Designing a nanobody against the ClpS adapter protein

ClpS, here from Rhizobium, is an adapter protein that delivers substrates to the ATP-dependent Clp protease. The site addressed is a surface of helices and adjoining loops that mixes nonpolar and charged side chains.

Target sequence: MGSKDGALKPKTATKPRLKRPRLYKVILVNDDYTPREFVILVLRAVFRMSEETGYRVMMTAHKLGTCVVVVCARDIAETKASEATDLAKDAGFPLMFTTEPEE

Starting nanobody, 124 residues: QVQLQESGGGLVQPGGSLRLSCAASGRNVGFSALGWFRQAPGKGREFVASIDFSGRSTDYTDSVKGRFTISRDNAKNTMYLQMNNLKPEDTATYYCARLRYGRGRLDVSNADHWGQGTQVTVSS

Backbone model:
Amino acid sequence: MGSKDGALKPKTATKPRLKRPRLYKVILVNDDYTPREFVILVLRAVFRMSEETGYRVMMTAHKLGTCVVVVCARDIAETKASEATDLAKDAGFPLMFTTEPEE
Amino acid sequence: QVQLQESGGGLVQPGGSLRLSCAASGRNVGFSALGWFRQAPGKGREFVASIDFSGRSTDYTDSVKGRFTISRDNAKNTMYLQMNNLKPEDTATYYCARLRYGRGRLDVSNADHWGQGTQVTVSS
Repeated sequence: MGSKDGALKPKTATKPRLKRPRLYKVILVNDDYTPREFVILVLRAVFRMSEETGYRVMMTAHKLGTCVVVVCARDIAETKASEATDLAKDAGFPLMFTTEPEE
Repeated sequence: QVQLQESGGGLVQPGGSLRLSCAASGRNVGFSALGWFRQAPGKGREFVASIDFSGRSTDYTDSVKGRFTISRDNAKNTMYLQMNNLKPEDTATYYCARLRYGRGRLDVSNADHWGQGTQVTVSS
């Protein structure tokens, strides 16, 4: 008598709890110097937003101080946040996108 | 890398017209303010005109107001300077430049990339 009843149990005990990648938020941070039109331009170019969605995200950050732009895998979130922040820095604006874990 | 290339210079009689072009290429150039500067022999480089990232806000040095018009076509990443009613004092090498903002304002003294220049000579 093999451990047929118990034989399937050892095979399931090793499902990795850590294989699901942790998701990250990309967060737009409001500032007082970057023109609204420029914020929307960055949201459209880097995050592929429509003008309408970009306006809503920009206005949310204006009203609340921050707005979540997207939730995605860590590497993508960090790349996008850096791309958007560097684009603004190259133009001379203080506009900033940050990342943090979801949850 | 940002690259800027001027064209359209030449020899023209007083009262004539020329249109300069600045082809811009490189990372994020469509998000930048741009400007025209000029340098006559024996003089420093002086500001002529600027245009913001959107193309809607422009500025000019006093001596060219009403005669020169700056514009841009962001689909082509090209800036233009239409120069009408040219005068001998407009004779110079004309440069395009990328400008940066400082604290939300366009700072024409803060150019960080330059083209090679194009010669404009106004002579009879």

Residues are numbered sequentially along each chain, without an antibody numbering scheme. At the outset, the nanobody's CDR1 and CDR2 loops lie against the target's helical residues, while CDR3 meets the stretch from K89 to F93. All structures are computed, and every effect comes from comparing predicted interfaces, with nothing measured. Replacements are always in the nanobody, and each mutant is compared with the parent sequence, the best design up to that point.

1. The first mutant combines N28Y in CDR1 with F53D in CDR2. N28 rests on target L87 and hydrogen-bonds to D90, while F53 lies against target E37, F38 and L41. The mutant is predicted to bind much more weakly, and no reliable pose emerges. Aspartate probably suits a nonpolar patch beside a glutamate poorly, although the bulky tyrosine may contribute too.

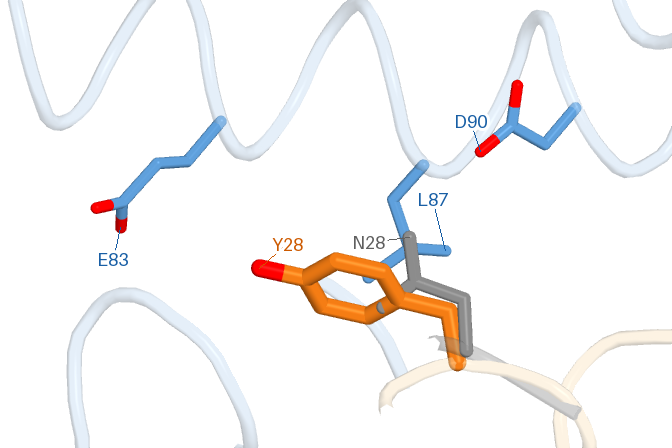
N28Y, laid onto the parent's pose, near target E83, L87 and D90, with the old side chain gray, the new one orange and target residues blue. In every panel, a dashed line is a polar contact in that particular model; the description keeps to bonds found in a majority of the models.

2. G102R replaces a CDR3 glycine that only grazes target G92. Binding is predicted to be tighter, and this mutant becomes the parent sequence. The arginine also just brushes G92, so contacts do not explain the gain. Replacing a flexible glycine may steady the loop.

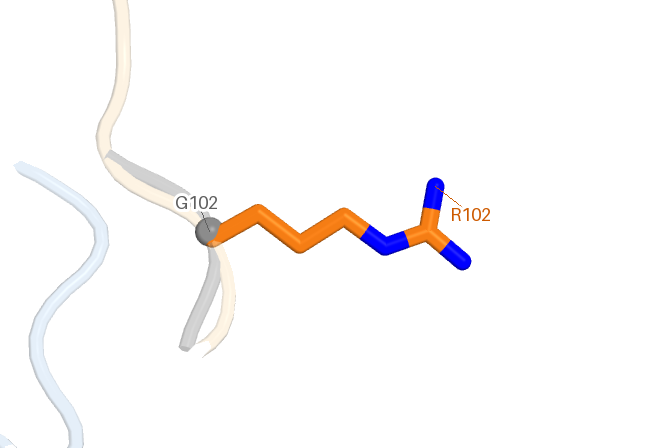
G102R, with no target residue close enough to be drawn.

3. R27S and N28D alter neighbors in CDR1. R27 lightly touches target D86 and D90, and N28 contacts L87 and D90. The prediction is for much weaker binding. The complex cannot be modelled with confidence, plausibly because the pair removes a positive charge and adds a negative one beside the target's aspartates.

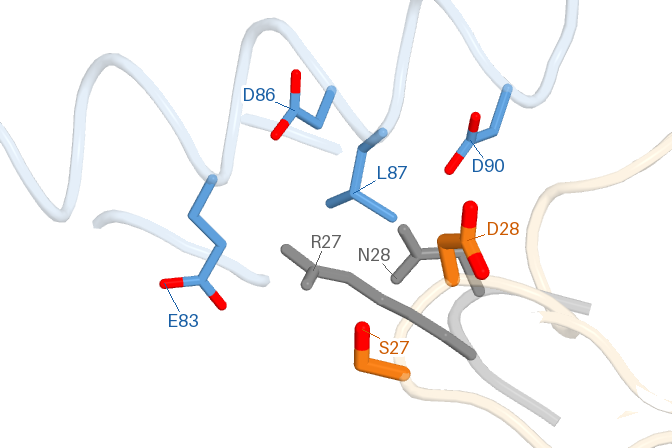
N28D and R27S near target E83, D86, L87 and D90.

4. R56D and R100T replace arginines in CDR2 and CDR3. R56 forms a salt bridge with target E37, and R100 hydrogen-bonds to the backbone of target K89 and D90. Predicted binding is about the same, so the parent stays. D56 puts like charge near E37, T100 only skims D90 and A91, and nanobody N28 loses its hydrogen bond. New contacts may compensate: nanobody F31 reaches target V42, and R98 forms a salt bridge with target D90.

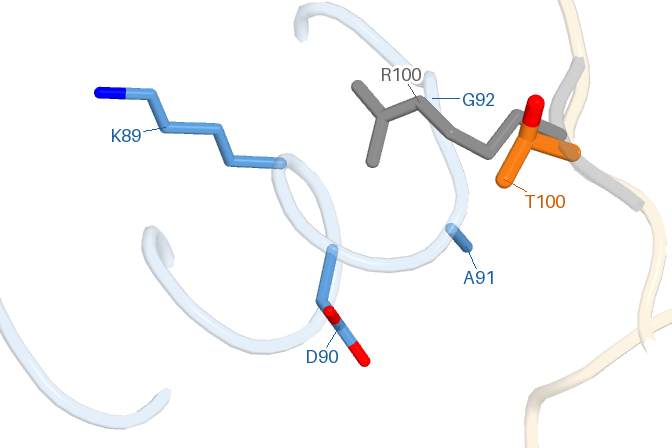
R100T beside target K89, D90, A91 and G92.

5. F53L is paired with R103T. F53 covers target E37, F38 and L41, and R103 in CDR3 leans on target Y33. This mutant is predicted to bind far more weakly and has no dependable pose. Leucine may be an inadequate substitute for the broad ring, but the shortening of residue 103 could also be responsible.

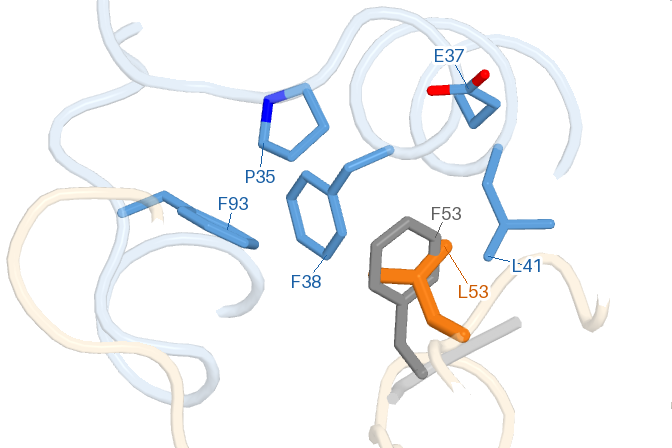
F53L among target P35, E37, F38, L41 and F93.

6. F31L changes a CDR1 ring that sits among target F38, L41, A45 and L87. Much weaker binding is predicted. Leucine keeps the other contacts but no longer reaches A45; elsewhere, nanobody F53 gains target P35 and R103 leaves target Y33. Since this replacement is made alone, it suggests that the hollow needs the size or flat shape of phenylalanine as well as its nonpolar character.

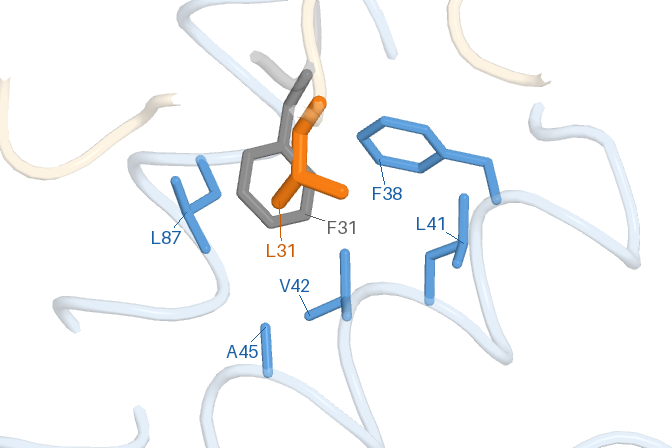
F31L among target F38, L41, V42, A45 and L87.

7. V29I and S32M flank that ring. V29 has no steady contact with the target, and S32 only brushes its D90. The mutant is predicted to bind much more tightly and becomes the parent sequence. Neither new side chain makes a steady target contact, but nanobody F31 now reaches target V42 and F53 reaches P35, while N28 lets go of L87 and D90. The larger nonpolar residues may reshape CDR1 and seat the rings better, though their separate shares are unknown.

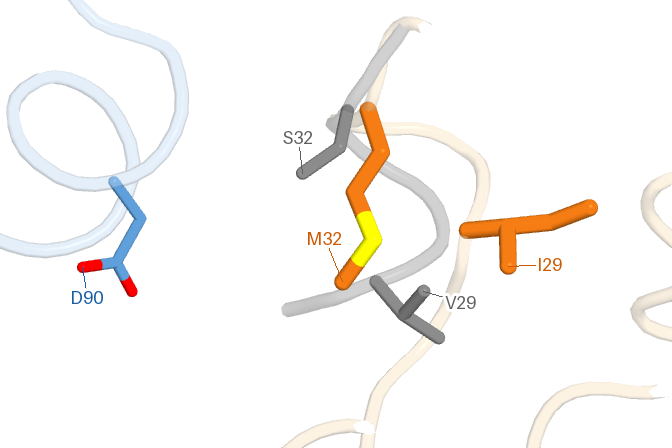
S32M and V29I, shown with target D90.

8. F31V comes with R98S in CDR3. F31 now touches target F38, L41, V42, A45 and L87, and R98 hydrogen-bonds to the backbone of target D90. Predicted binding is far weaker. Valine retains only L41, and serine makes no steady contact, although nanobody R27 settles against D90. As with leucine, an underfilled hollow is a likely cause.

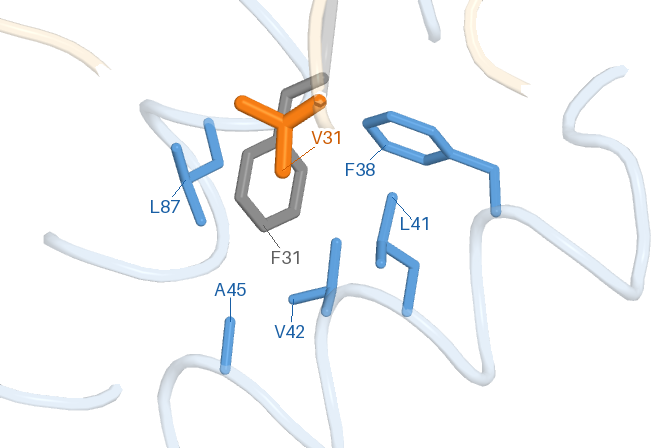
F31V among target F38, L41, V42, A45 and L87.

9. R27S and R102V remove an arginine that now forms a salt bridge with target D90 and another that grazes target G92. Predicted binding hardly changes, and the parent is retained. S27 loses the contact, V102 still grazes G92, and nanobody Y101 gains packing on target A91. Neither positive charge appears essential in this background.

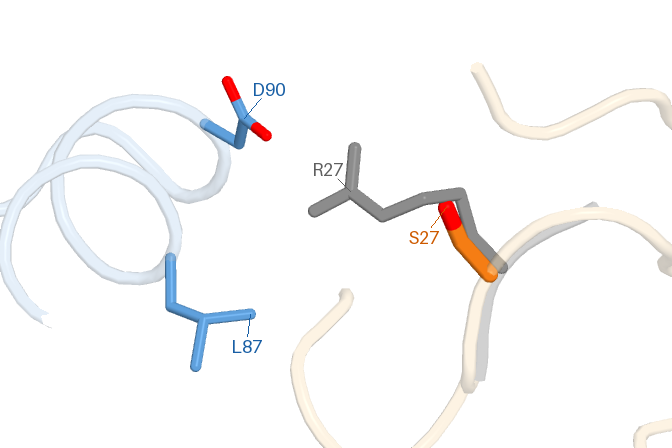
R27S near target L87 and D90.

10. R98I and Y101I both lie in CDR3. R98 bonds to the backbone of target D90, while Y101 rests on target F93 and makes a backbone-to-backbone hydrogen bond with A91. The pair is predicted to bind much more weakly. I98 has no steady contact, and I101 touches G92 and F93 without the backbone bond. Nanobody R100 also loses its bond to target K89, suggesting that the branched side chains disturb the loop's alignment.

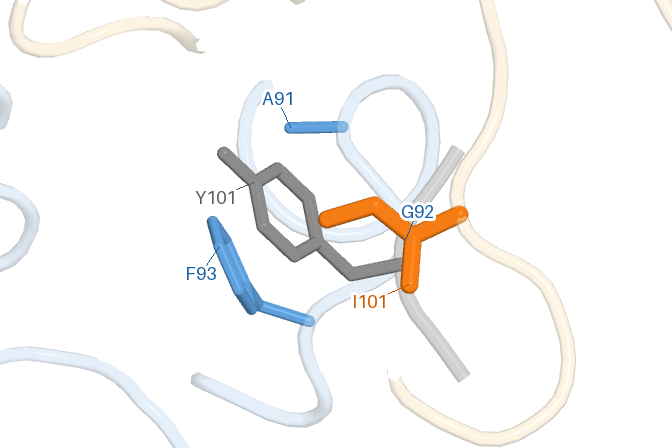
Y101I beside target A91, G92 and F93.

11. F53V and Y101I replace the ring lying on target P35, E37 and F38 and the ring lying on target F93. Binding is again predicted to be far weaker. No trustworthy pose is found, and losing aromatic surface in both loops may leave too little to hold the nanobody in place.

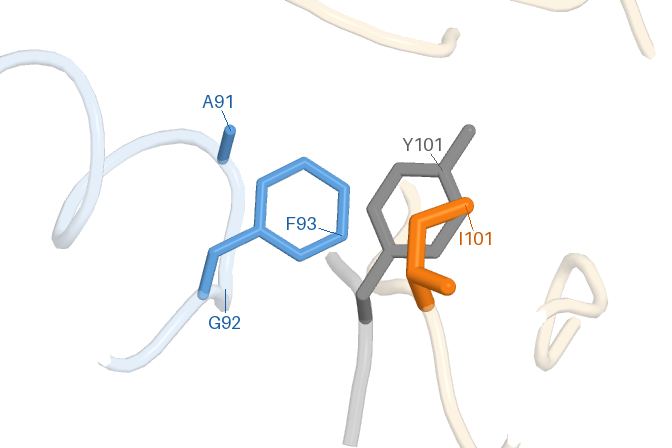
Y101I with target A91, G92 and F93.

12. R98S is now combined with S109G, also in CDR3. R98 bonds to the backbone of target D90, whereas S109 makes no steady target contact. This mutant is predicted to bind more tightly and becomes the parent sequence. Neither new residue holds the target, but nanobody R27 gains packing on target D90 and Y101 on A91, perhaps through a small adjustment of the loops. Serine is evidently acceptable at 98 here, which points to F31V as the main liability in mutant 8.

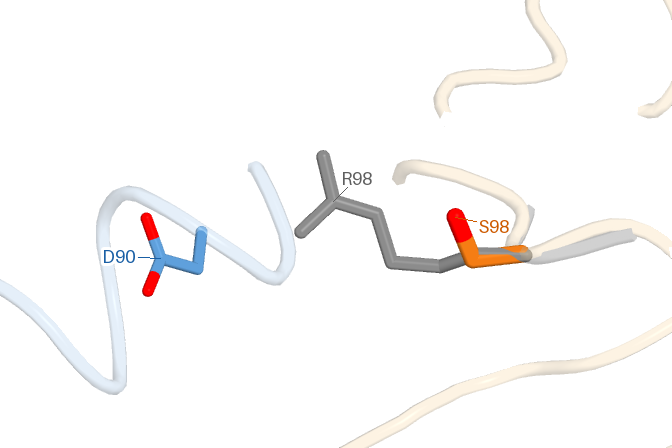
R98S near target D90.

13. L99W and R100K follow in CDR3. L99 just touches target A91, while R100 packs against it and bonds to the backbone of K89 and D90. A large weakening of binding is predicted. Tryptophan finds no steady contact, and lysine touches A91 and G92 without the hydrogen bonds. Nanobody Y101 also loses packing on target A91, and R103 on Y33. Preserving the charge is not sufficient in this pair, although the tryptophan's bulk could be what displaces the loop.

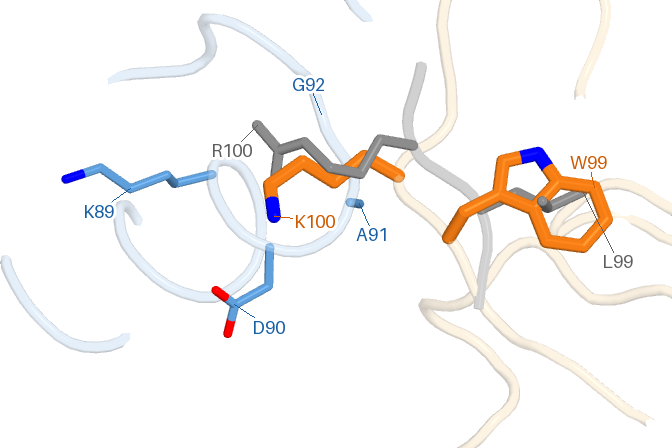
R100K and L99W near target K89, D90, A91 and G92.

14. M32Q and R102G replace a methionine with no steady target contact and an arginine that skims target G92. The mutant is expected to bind much more weakly. Neither new residue makes a steady contact, and nanobody R27 loses its packing on target D90. Contacts explain little here, but restoring glycine reverses the gain of mutant 2, and polar glutamine may support CDR1 less well than methionine.

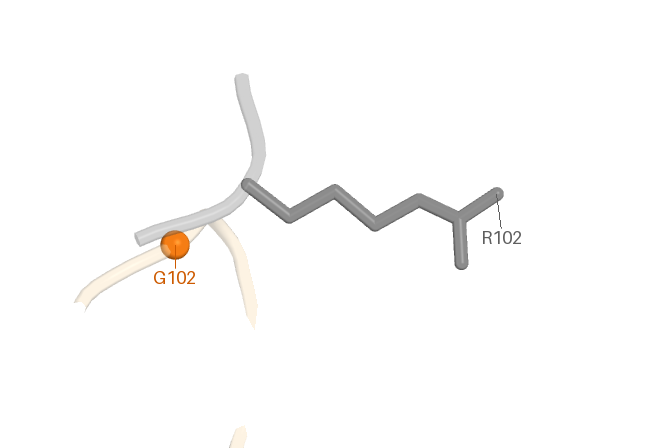
R102G, with no target residue near enough to be drawn.

15. R100L is combined with Y101F. R100 bonds to the backbone of target K89 and D90, and Y101 bonds to target A91 while packing on A91 and F93. Weaker binding is predicted. L100 touches only A91. F101 keeps the backbone bond and the F93 contact but loses packing on A91, and nanobody F53 also reaches F93. The retained ring and backbone bond may limit the cost of losing the arginine's hydrogen bonds.

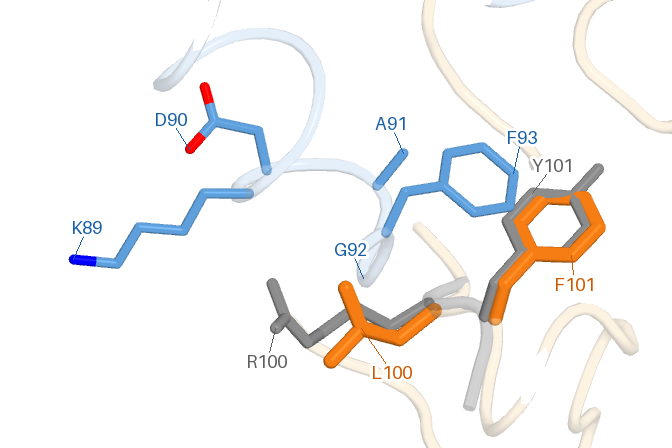
R100L and Y101F along target K89, D90, A91, G92 and F93.

16. R100G and Y101P change the same positions, which together contact target K89, D90, A91 and F93. The mutant is predicted to bind far more weakly, with no convincing pose. Glycine has no side chain to offer, and proline lacks a backbone NH and restricts the chain, so the pairing with the target's backbone probably fails.

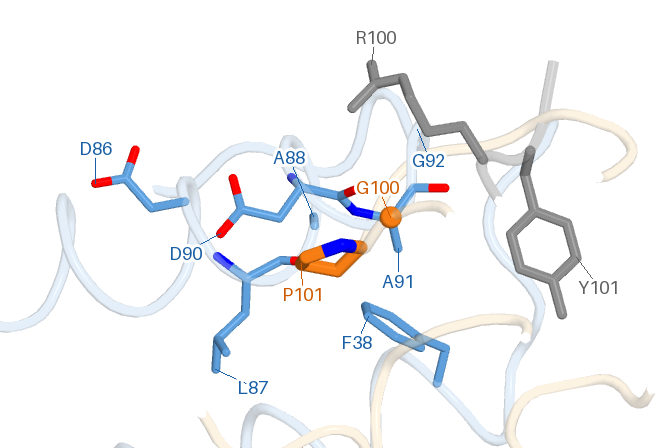
Y101P and R100G, laid onto the parent's pose, near target F38, L87, D90, A91 and G92.

17. F31Y and Y101Q alter the ring among target F38, L41, V42, A45 and L87 and the ring against target A91 and F93. Predicted binding becomes much weaker. Y31 loses F38 and V42, whereas Q101 keeps the backbone bond and touches G92 and F93. Nanobody F53 gains target F93, and R103 leaves Y33. A hydroxyl may fit the nonpolar hollow badly, but the missing ring at 101 could matter as well.

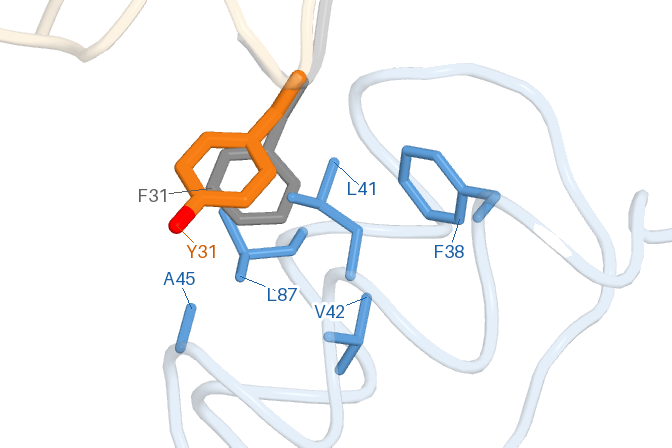
F31Y among target F38, L41, V42, A45 and L87.

18. G30L and Y101R replace a CDR1 glycine that grazes target L41 and the tyrosine against target A91 and F93. Here the prediction is for far weaker binding. L30 packs on L41, but R101 keeps only F93 and loses the backbone bond. Nanobody R100 also releases target K89, and R103 releases Y33. The added contact apparently cannot offset a loosened CDR3, and may itself strain CDR1.

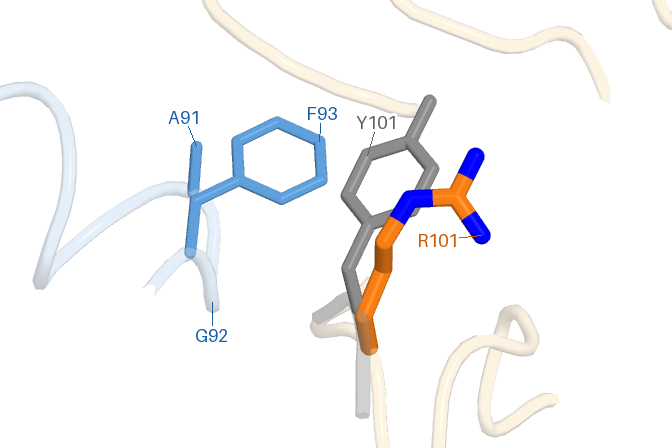
Y101R beside target A91, G92 and F93.

19. R56N replaces the arginine that forms a salt bridge with target E37. The mutant is predicted to bind about as tightly as the parent, which is kept. Asparagine makes only glancing contact with E37. In agreement with mutant 4, the bridge seems to add little, perhaps because water competes well for these charges.

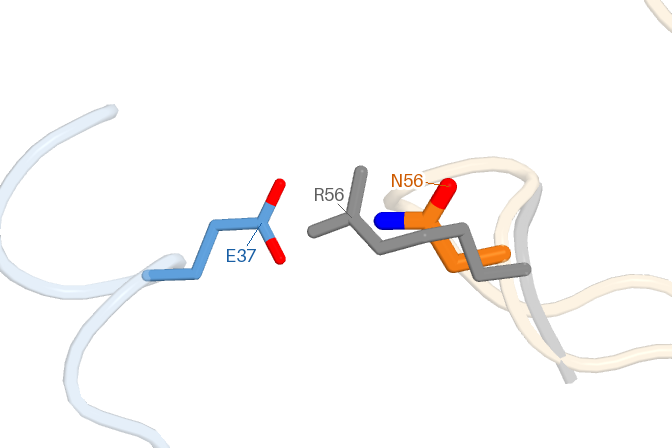
R56N near target E37.

The best design is mutant 12, which carries V29I, S32M, R98S, G102R and S109G. It has a confidently modelled interface and is predicted to bind much more tightly than the starting nanobody.

Final sequence: QVQLQESGGGLVQPGGSLRLSCAASGRNIGFMALGWFRQAPGKGREFVASIDFSGRSTDYTDSVKGRFTISRDNAKNTMYLQMNNLKPEDTATYYCASLRYRRGRLDVGNADHWGQGTQVTVSS

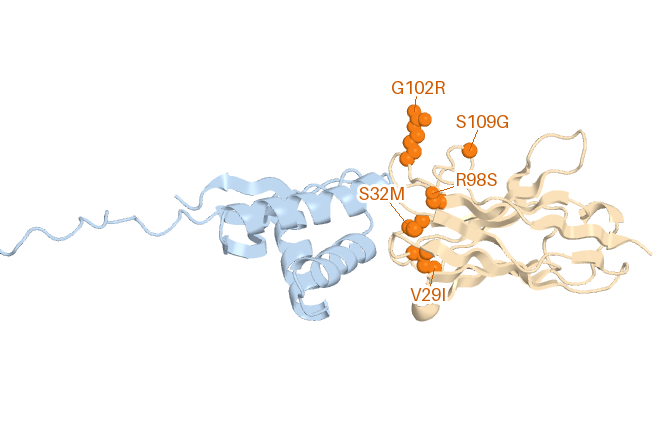
The final complex, with the target pale blue, the nanobody pale orange and side chains that differ from the start as orange spheres.

For this target, the predictions favor an aromatic core. The clearest preference is for phenylalanine at nanobody position 31, filling the hollow of target F38, L41, V42, A45 and L87. They also favor F53 against target P35, E37 and F38, and Y101 against target F93 with its backbone bonded to A91, although these positions were only changed alongside others. Around this core, R100 bonds to the backbone of target K89 and D90, and R103 rests on target Y33. Threonine at 100 was tolerated in one pairing, and the salt bridges from nanobody R27 and R56 appear dispensable.

The predicted gains come from positions with little or no direct contact in the final complex: I29 with M32, S98 with G109, and a side chain in place of glycine at 102. The predictions favor keeping these supports while avoiding smaller or more polar residues at 31 and 53, nonaromatic residues at 101, and probably added negative charge near the target's D86 and D90.